Designing a minibinder against glycine cleavage system H protein

The target was the glycine cleavage system H protein from Rhabditida, possibly one domain of it. H proteins carry a lipoyl group that shuttles intermediates during glycine breakdown.

Target sequence: MAAASFMLTRALGLSLRAPVIATRCFSASAARFTDRYYTKKHEWISVSGKTGTVGISDFAQEALGDVVYVELPEVGATVAQGDAVGAIESVKAASDVYSPASGNVTEVNSEIEDTPGLINKSAYEKGWLYKLELSDADELKSLLNEDAYEKFKLEEAHDE

Starting binder, a helical protein of 73 residues: DEEFRELLESAVEVIRSGDPELRERFLRRFRKLKERYGLEAYSRVFRLSKEMAPEYGISPKEFRRAIFALIRQ

Predicted complex (target, then binder):
Amino acid sequence: MAAASFMLTRALGLSLRAPVIATRCFSASAARFTDRYYTKKHEWISVSGKTGTVGISDFAQEALGDVVYVELPEVGATVAQGDAVGAIESVKAASDVYSPASGNVTEVNSEIEDTPGLINKSAYEKGWLYKLELSDADELKSLLNEDAYEKFKLEEAHDE
Amino acid sequence: DEEFRELLESAVEVIRSGDPELRERFLRRFRKLKERYGLEAYSRVFRLSKEMAPEYGISPKEFRRAIFALIRQ
Repeated sequence: MAAASFMLTRALGLSLRAPVIATRCFSASAARFTDRYYTKKHEWISVSGKTGTVGISDFAQEALGDVVYVELPEVGATVAQGDAVGAIESVKAASDVYSPASGNVTEVNSEIEDTPGLINKSAYEKGWLYKLELSDADELKSLLNEDAYEKFKLEEAHDE
Repeated sequence: DEEFRELLESAVEVIRSGDPELRERFLRRFRKLKERYGLEAYSRVFRLSKEMAPEYGISPKEFRRAIFALIRQ
């Protein structure tokens, strides 16, 4: 029993970093451990195969406050890395969304068009904005990984 | 939804004229709607502005941002 649990944890090679109470919920918690890359404007992209899912970071949604409107790109649109493809309006601020990567927009999140506050409640899961089929995966190299983004956030907050 | 349309019609007049008196009337109307609808007042304003923008020859984004500038003061 303990040995099997040990082996499973060891076989995944990292689960130990979630071994707190997480033995039973490792897979549920881990749904959000996928590699995310970030822009310096606080967008994120998570890639699975050739599909990228895009949203704004938890830091960004906190800074915006209550989101009340989103403008999403059109399905079928071709976008380039750095293009302004949408907008998020909150009660206190408005921000353009810049695409983290180039590709063809394959899906938009219709749920946040009806319920923009999902961006505040679930920035990395239900609050995603759009999906695209990546045209150039090498572009991800120019983005910040999790560690680099954490350092960037700390430096940006200090400069305020 | 008649109230929100009337509100946005008044917003157009404020945007075009720059009249501070009209702006104050717009803001008072918006505050009353905000009291009744909370955050939904913002959402309804922005959704309806997208529908109404073509009627006035304004891009939807431009109209939204102009309205936001009025509300945010």

The site on the target included strands bearing Val68, Tyr69 and the acidic Glu71, Glu89 and Asp96. Loop residues Asp66, Val91, Lys92 and Ala93 and the helical Glu113 and Asp114 also belonged to it. The binder faced this surface with helices 3 and 4.

All structures and binding outcomes here were computed predictions, not measurements. Each round changed the best design so far, called the reference, and was compared with it.

Round 1 made F46I, R64M and R65N. Phe46 in helix 3 had packed on target Val68 and Tyr69. In helix 4, Arg64 had lain against target Tyr69 and formed salt bridges with Glu71 and Glu89, while Arg65 had paired with Glu89 and Asp96 and touched Ala94. With these changes, predicted affinity fell sharply. No reliable pose emerged, plausibly because an aromatic ring and both positive charges went at once.

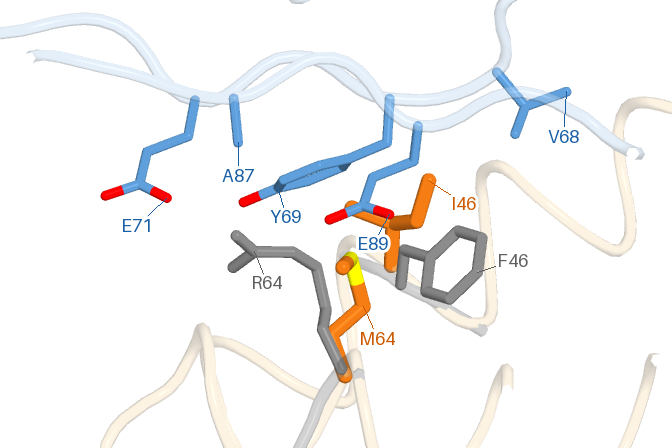
R64M and F46I overlaid on the earlier pose near target Val68, Tyr69, Glu71 and Glu89, with old side chains gray, new ones orange and target residues blue. In every panel, a dashed line is a polar contact in that particular model; the discussion ignores those that don't recur across predictions.

Round 2 tried R47N, R64K and R72A. Beside the salt-bridging Arg64, binder Arg47 had only grazed target Tyr69, Glu113 and Asp114, and Arg72 had grazed Lys92. The predicted affinity of this set trailed the reference by far. The binder's placement was uncertain. Lysine kept the charge at 64 but may have lacked arginine's reach, though the other changes could also have contributed.

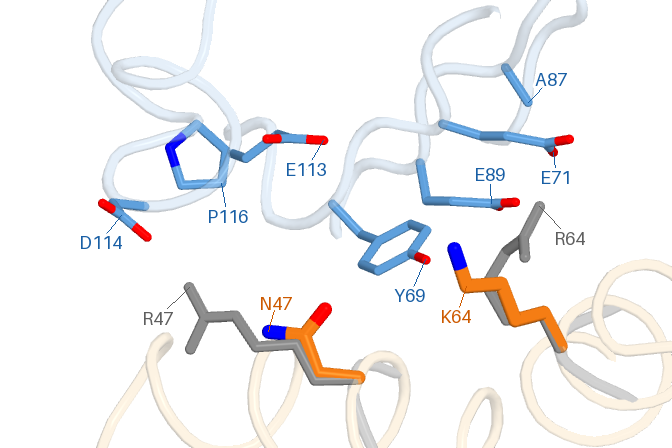
R64K and R47N overlaid on the earlier pose near target Tyr69, Glu71, Glu89 and Asp114.

Round 3 tested R64N alone, replacing the arginine that bridged target Glu71 and Glu89. It rendered the binder less potent in the prediction. No dependable pose was found, suggesting that a short, neutral amide could not stand in for a long cation between those carboxylates.

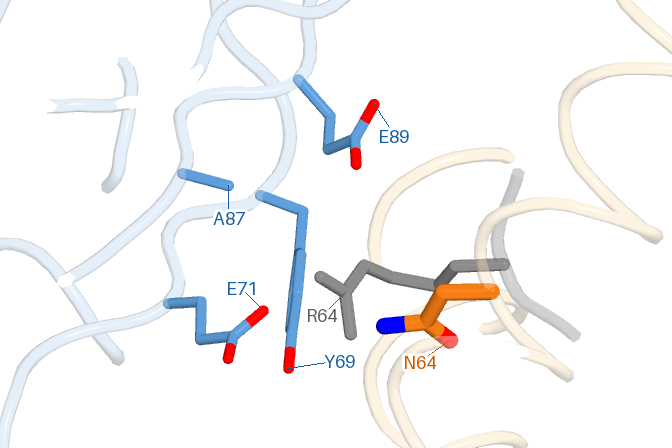
R64N with target Tyr69, Glu71 and Glu89.

Round 4 made R65K, at the arginine paired with target Glu89 and Asp96. Introduced into this binder, it was a setback for predicted binding. Lys65 held no lasting contact. Charge alone seemed insufficient, perhaps because arginine's broad guanidinium group can hydrogen-bond in more directions.

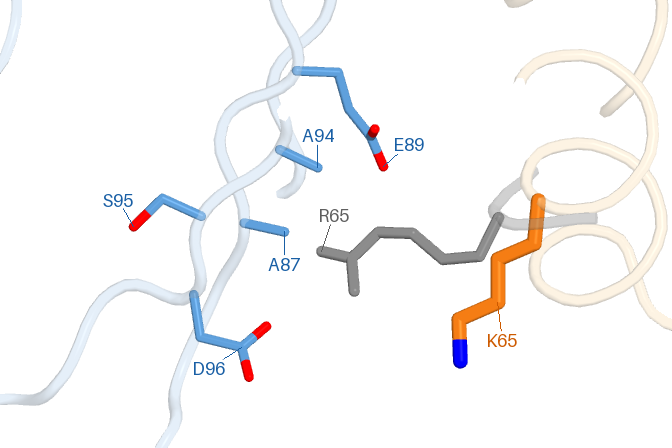
R65K with target Glu89, Ala94 and Asp96.

Round 5 made K50R in helix 3, where the lysine had just brushed target Tyr69. After this change, affinity was expected to stay about level. The arginine also only brushed the ring, so the position appeared peripheral. The starting design remained the reference.

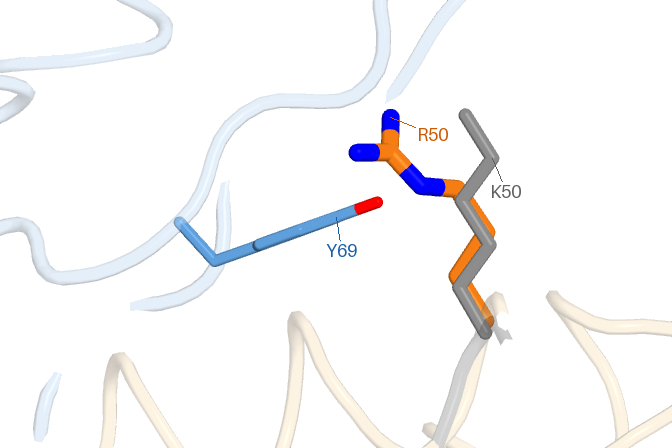
K50R with target Tyr69.

Round 6 combined Y42R, R65M and R72Y. Tyr42 in helix 3 had rested on target Val68 and Val91, Arg65 had held its salt bridges, and Arg72 had grazed Lys92. The computed affinity fell far short of the reference's. There was no trustworthy pose. Losing Arg65 was a likely contributor, given round 4, but the effects could not be separated.

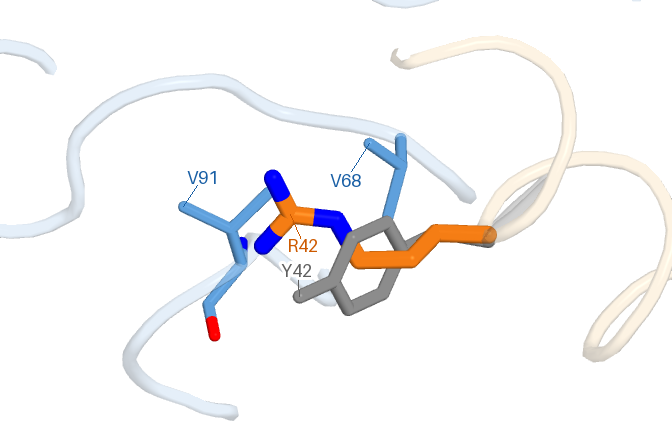
Y42R overlaid on the earlier pose beside target Val68 and Val91.

Round 7 made Y42W, F46M and R72D. The binder's Tyr42 and Phe46 had together covered target Val68, Tyr69 and Val91, with Arg72 near Lys92. The changes left the binder much less potent in the model. Its pose was unresolved. A bulkier ring at 42, a flexible chain at 46 or an added acid near an acidic surface could each have been responsible.

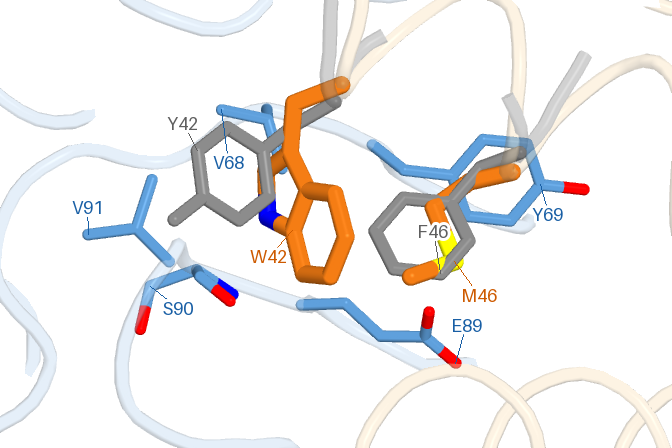
Y42W and F46M with target Val68, Tyr69 and Val91.

Round 8 tried S43G, K61I and R65V. Binder Ser43 had hydrogen-bonded to the backbone of target Val68, Lys61 had paired with Asp96, and Arg65 with Glu89 and Asp96. Together the changes were a setback for predicted binding. Gly43 scarcely reached Val68, and Ile61 and Val65 made no persistent contact, probably because none could supply the lost polar bonds.

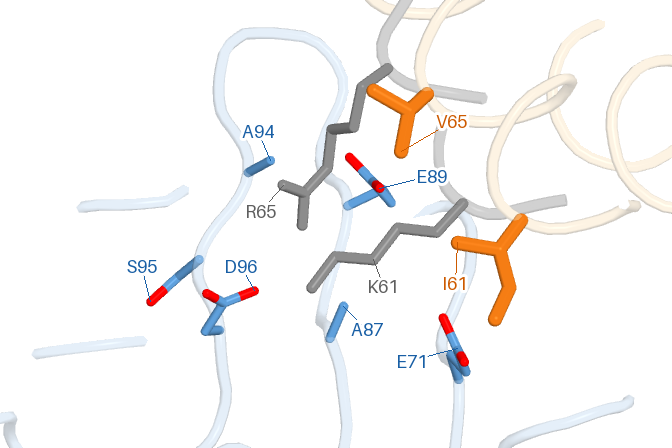
R65V and K61I with target Glu71, Glu89 and Asp96.

Round 9 made R72H near the end of helix 4, where the arginine had grazed target Lys92. With this change, predicted affinity rose greatly. His72 hydrogen-bonded to the backbone of target Val91. A compact, mostly neutral ring may have suited this loop by offering that bond without setting a positive charge beside Lys92. The variant became the reference.

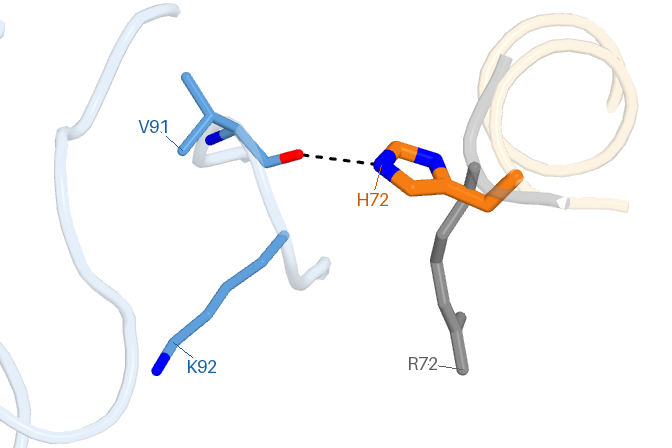
R72H with target Val91 and Lys92.

Round 10 made L39I, S43T and I58M. Leu39 in helix 3 had packed on target Asp66 and Val68, Ser43 had bonded to the Val68 backbone, and the binder's loop residue Ile58 had no stable contact. The predicted affinity of this set exceeded the reference's. Ile39 additionally reached target Val91, Thr43 kept the hydrogen bond, and Met58 stayed clear. Binder Arg47 gained a bond to the backbone of target Asp114. The branched side chains may have seated helix 3 better, although no change was tested alone. All three were carried forward.

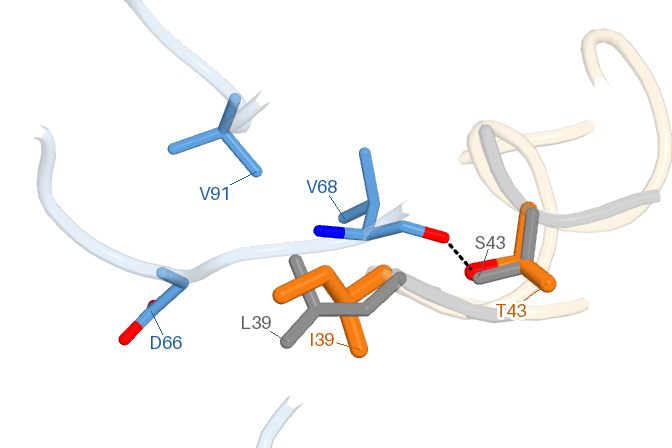
L39I and S43T with target Asp66, Val68 and Val91.

Round 11 combined Y42R, K61E and A66G. Binder Tyr42 had covered target Val68 and Val91, Lys61 had paired with Asp96, and Ala66 had no regular partner. The set rendered the binder far less potent in the prediction. No convincing pose resulted. Glu61 may have been repelled by the target's acids, and glycine may have loosened helix 4.

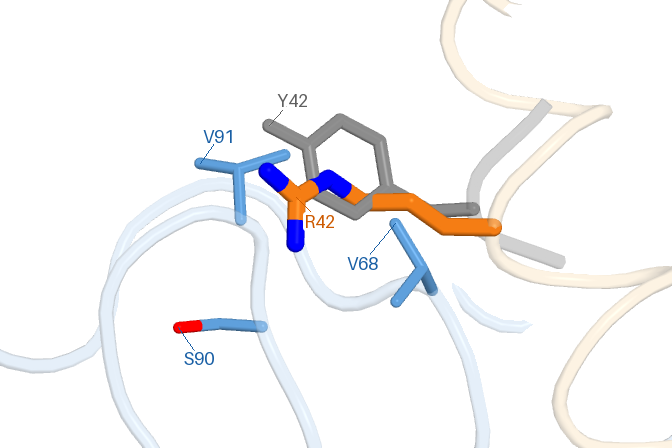
Y42R with target Val68, Ser90 and Val91.

Round 12 made K34V, Y42R and F68S. Lys34 in helix 2 had made no steady contact, Tyr42 had covered the target's Val68 and Val91, and binder Phe68 had lain on target Lys92, Ala93 and Ala94. Introduced together, these were an improvement for predicted binding, and they entered the reference. Arg42 kept the valine packing and added a hydrogen bond to the Val91 backbone, Ser68 bonded to target Glu89, and Val34 remained out of contact.

Helix 4 also rearranged its contacts. Binder Lys61 left target Asp96, both it and Arg64 packed on Glu71, Arg65 let go of Glu89 and Ala94, and His72 reached Ala93. Removing the bulky phenylalanine may have allowed this, though credit belonged to the set. The earlier losses with Y42R may therefore have come from the accompanying changes.

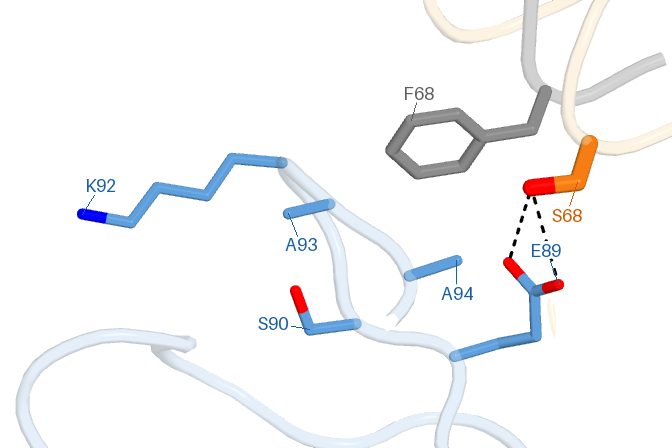
F68S with target Glu89, Lys92, Ala93 and Ala94.

Round 13 tried R42L, T43P and R47A. Binder Arg42 and Thr43 had bonded to the backbone at target Val91 and Val68 respectively, while Arg47 had packed on Tyr69 and bonded to the backbone at Glu113 and Asp114. With these changes, expected affinity dropped steeply. Leu42 and Pro43 still packed on the target and Ala47 grazed Tyr69, but those hydrogen bonds vanished. Binder Ile39, Phe46 and Arg64 also lost some packing. Greasy contact apparently could not replace the bonds, and proline may have distorted helix 3.

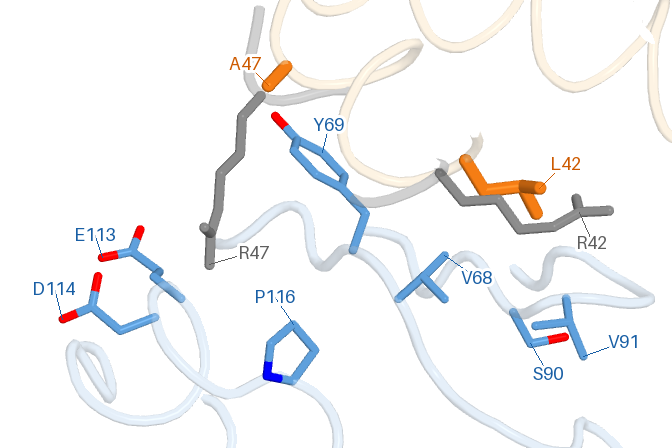
R42L and R47A with target Val68, Tyr69, Val91, Glu113 and Asp114.

Round 14 made D1S, R47K and S59T. Of the old residues, only Arg47 had steadily engaged the target, at Tyr69, Glu113 and Asp114. The predicted affinity roughly equaled the reference's. Lys47 kept the Tyr69 packing without the backbone bonds, and the other new residues made no firm contact. The reference was retained.

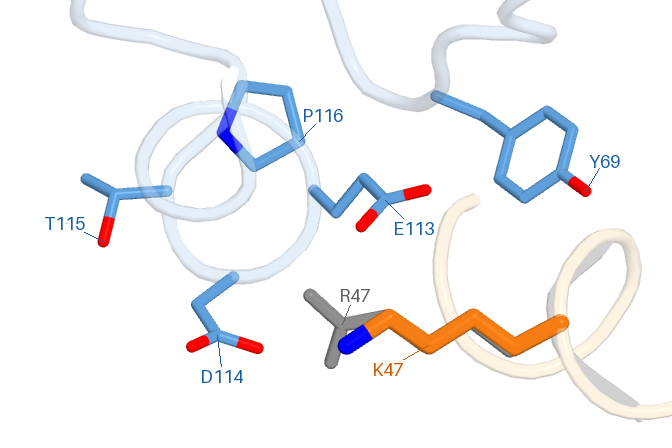
R47K with target Tyr69, Glu113 and Asp114.

Round 15 paired R47K, again replacing the arginine at target Tyr69, Glu113 and Asp114, with S49A and E51A at helix 3 positions lacking steady contacts. The set left the binder about as potent as the reference in the model, and was not kept. Lys47 again lay on Tyr69, and the alanines stayed off the interface, which probably explained their tolerance.

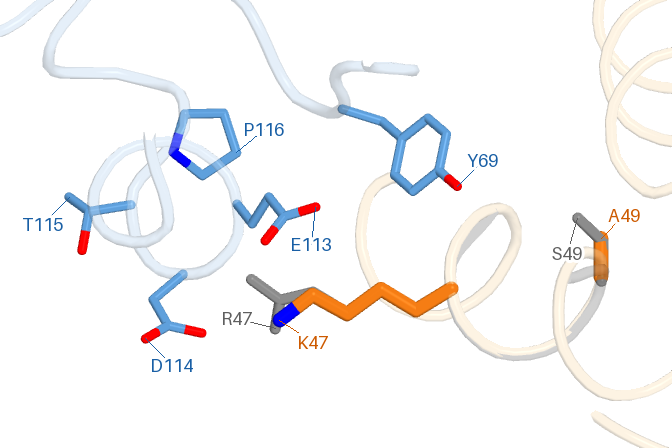
R47K and S49A, shown with target Tyr69, Glu113 and Asp114.

Round 16 made K61A, R64L and R65L. Binder Lys61 had rested on target Glu71, Arg64 had touched Tyr69 and bridged Glu71 and Glu89, and Arg65 had paired with Asp96. The set was a severe setback for predicted binding. The binder could not be placed reliably, presumably because hydrophobic side chains left the acidic patch without partners.

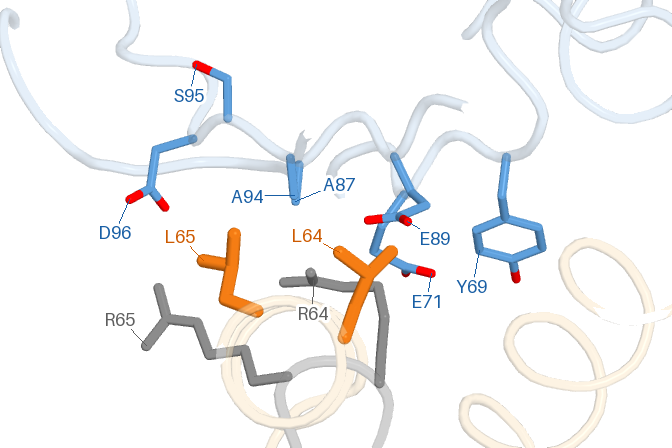
R64L and R65L with target Tyr69, Glu71, Glu89 and Asp96.

Round 17 tested F46V, replacing the ring that packed on target Val68, Tyr69 and Glu89. With this change, computed affinity fell heavily. No credible pose remained. Valine was probably too small to span that surface, and the losses in sets containing isoleucine or methionine here were consistent with a need for the ring.

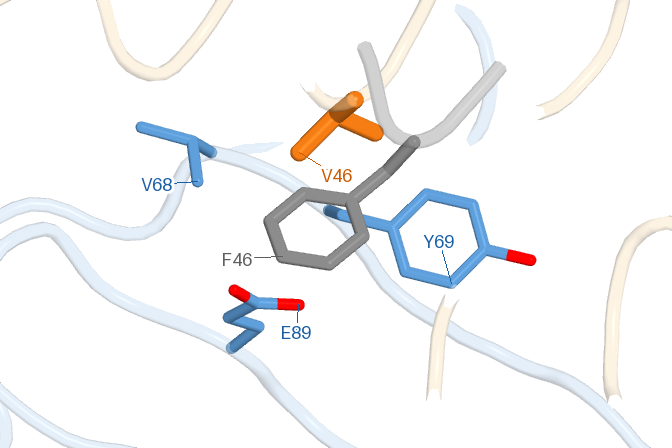
F46V with target Val68, Tyr69 and Glu89.

Round 18 tested R47K alone, at the arginine contacting target Tyr69, Glu113 and Asp114. Its predicted affinity about matched that of the reference, which stayed in place. Lysine preserved only the Tyr69 packing, suggesting that the backbone bonds at this position added little.

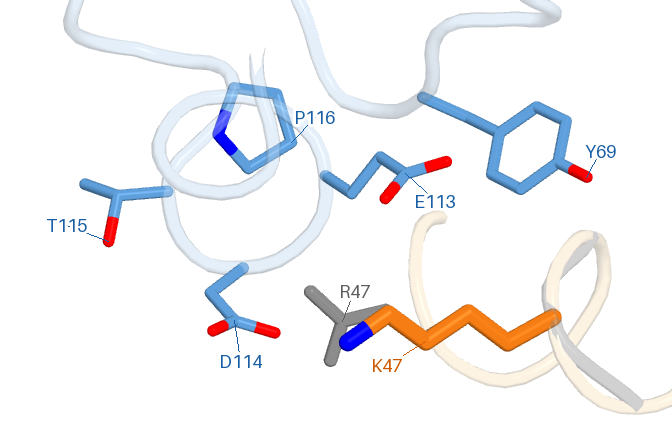
R47K beside target Tyr69, Glu113, Asp114 and Pro116.

The best design overall came from round 12 and carried K34V, L39I, Y42R, S43T, I58M, F68S and R72H. It was predicted to bind far better than the start, with a confidently modelled interface.

Final sequence: DEEFRELLESAVEVIRSGDPELRERFLRRFRKLVERYGIEARTRVFRLSKEMAPEYGMSPKEFRRAISALIHQ

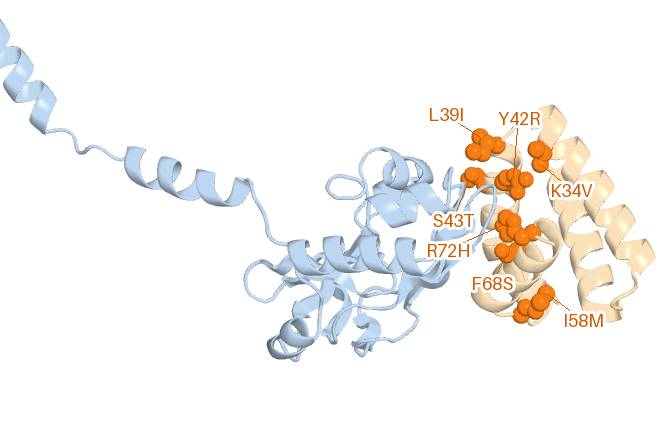
The whole final complex, with the target pale blue, the binder pale orange and side chains that differ from the start as orange spheres.

On helix 3, the predictions favored phenylalanine at binder position 46, against target Val68 and Tyr69. Around it, the best design had a branched hydrophobe at 39, arginine at 42 for packing and a bond to the Val91 backbone, and a small hydroxyl side chain at 43 for the Val68 backbone, though these were only tested in combination. Either arginine or lysine served at 47.

On helix 4, the predictions favored arginine at 64 for target Glu71 and Glu89, arginine at 65 for Asp96, and histidine at 72, which in the final model packed on Lys92 and Ala93. Lysine at 61 and serine at 68 fitted alongside them, on less direct evidence. The changes to avoid were replacing either of those arginines, even with lysine, shrinking the ring at 46, and probably placing an acid at 61 or a proline in helix 3.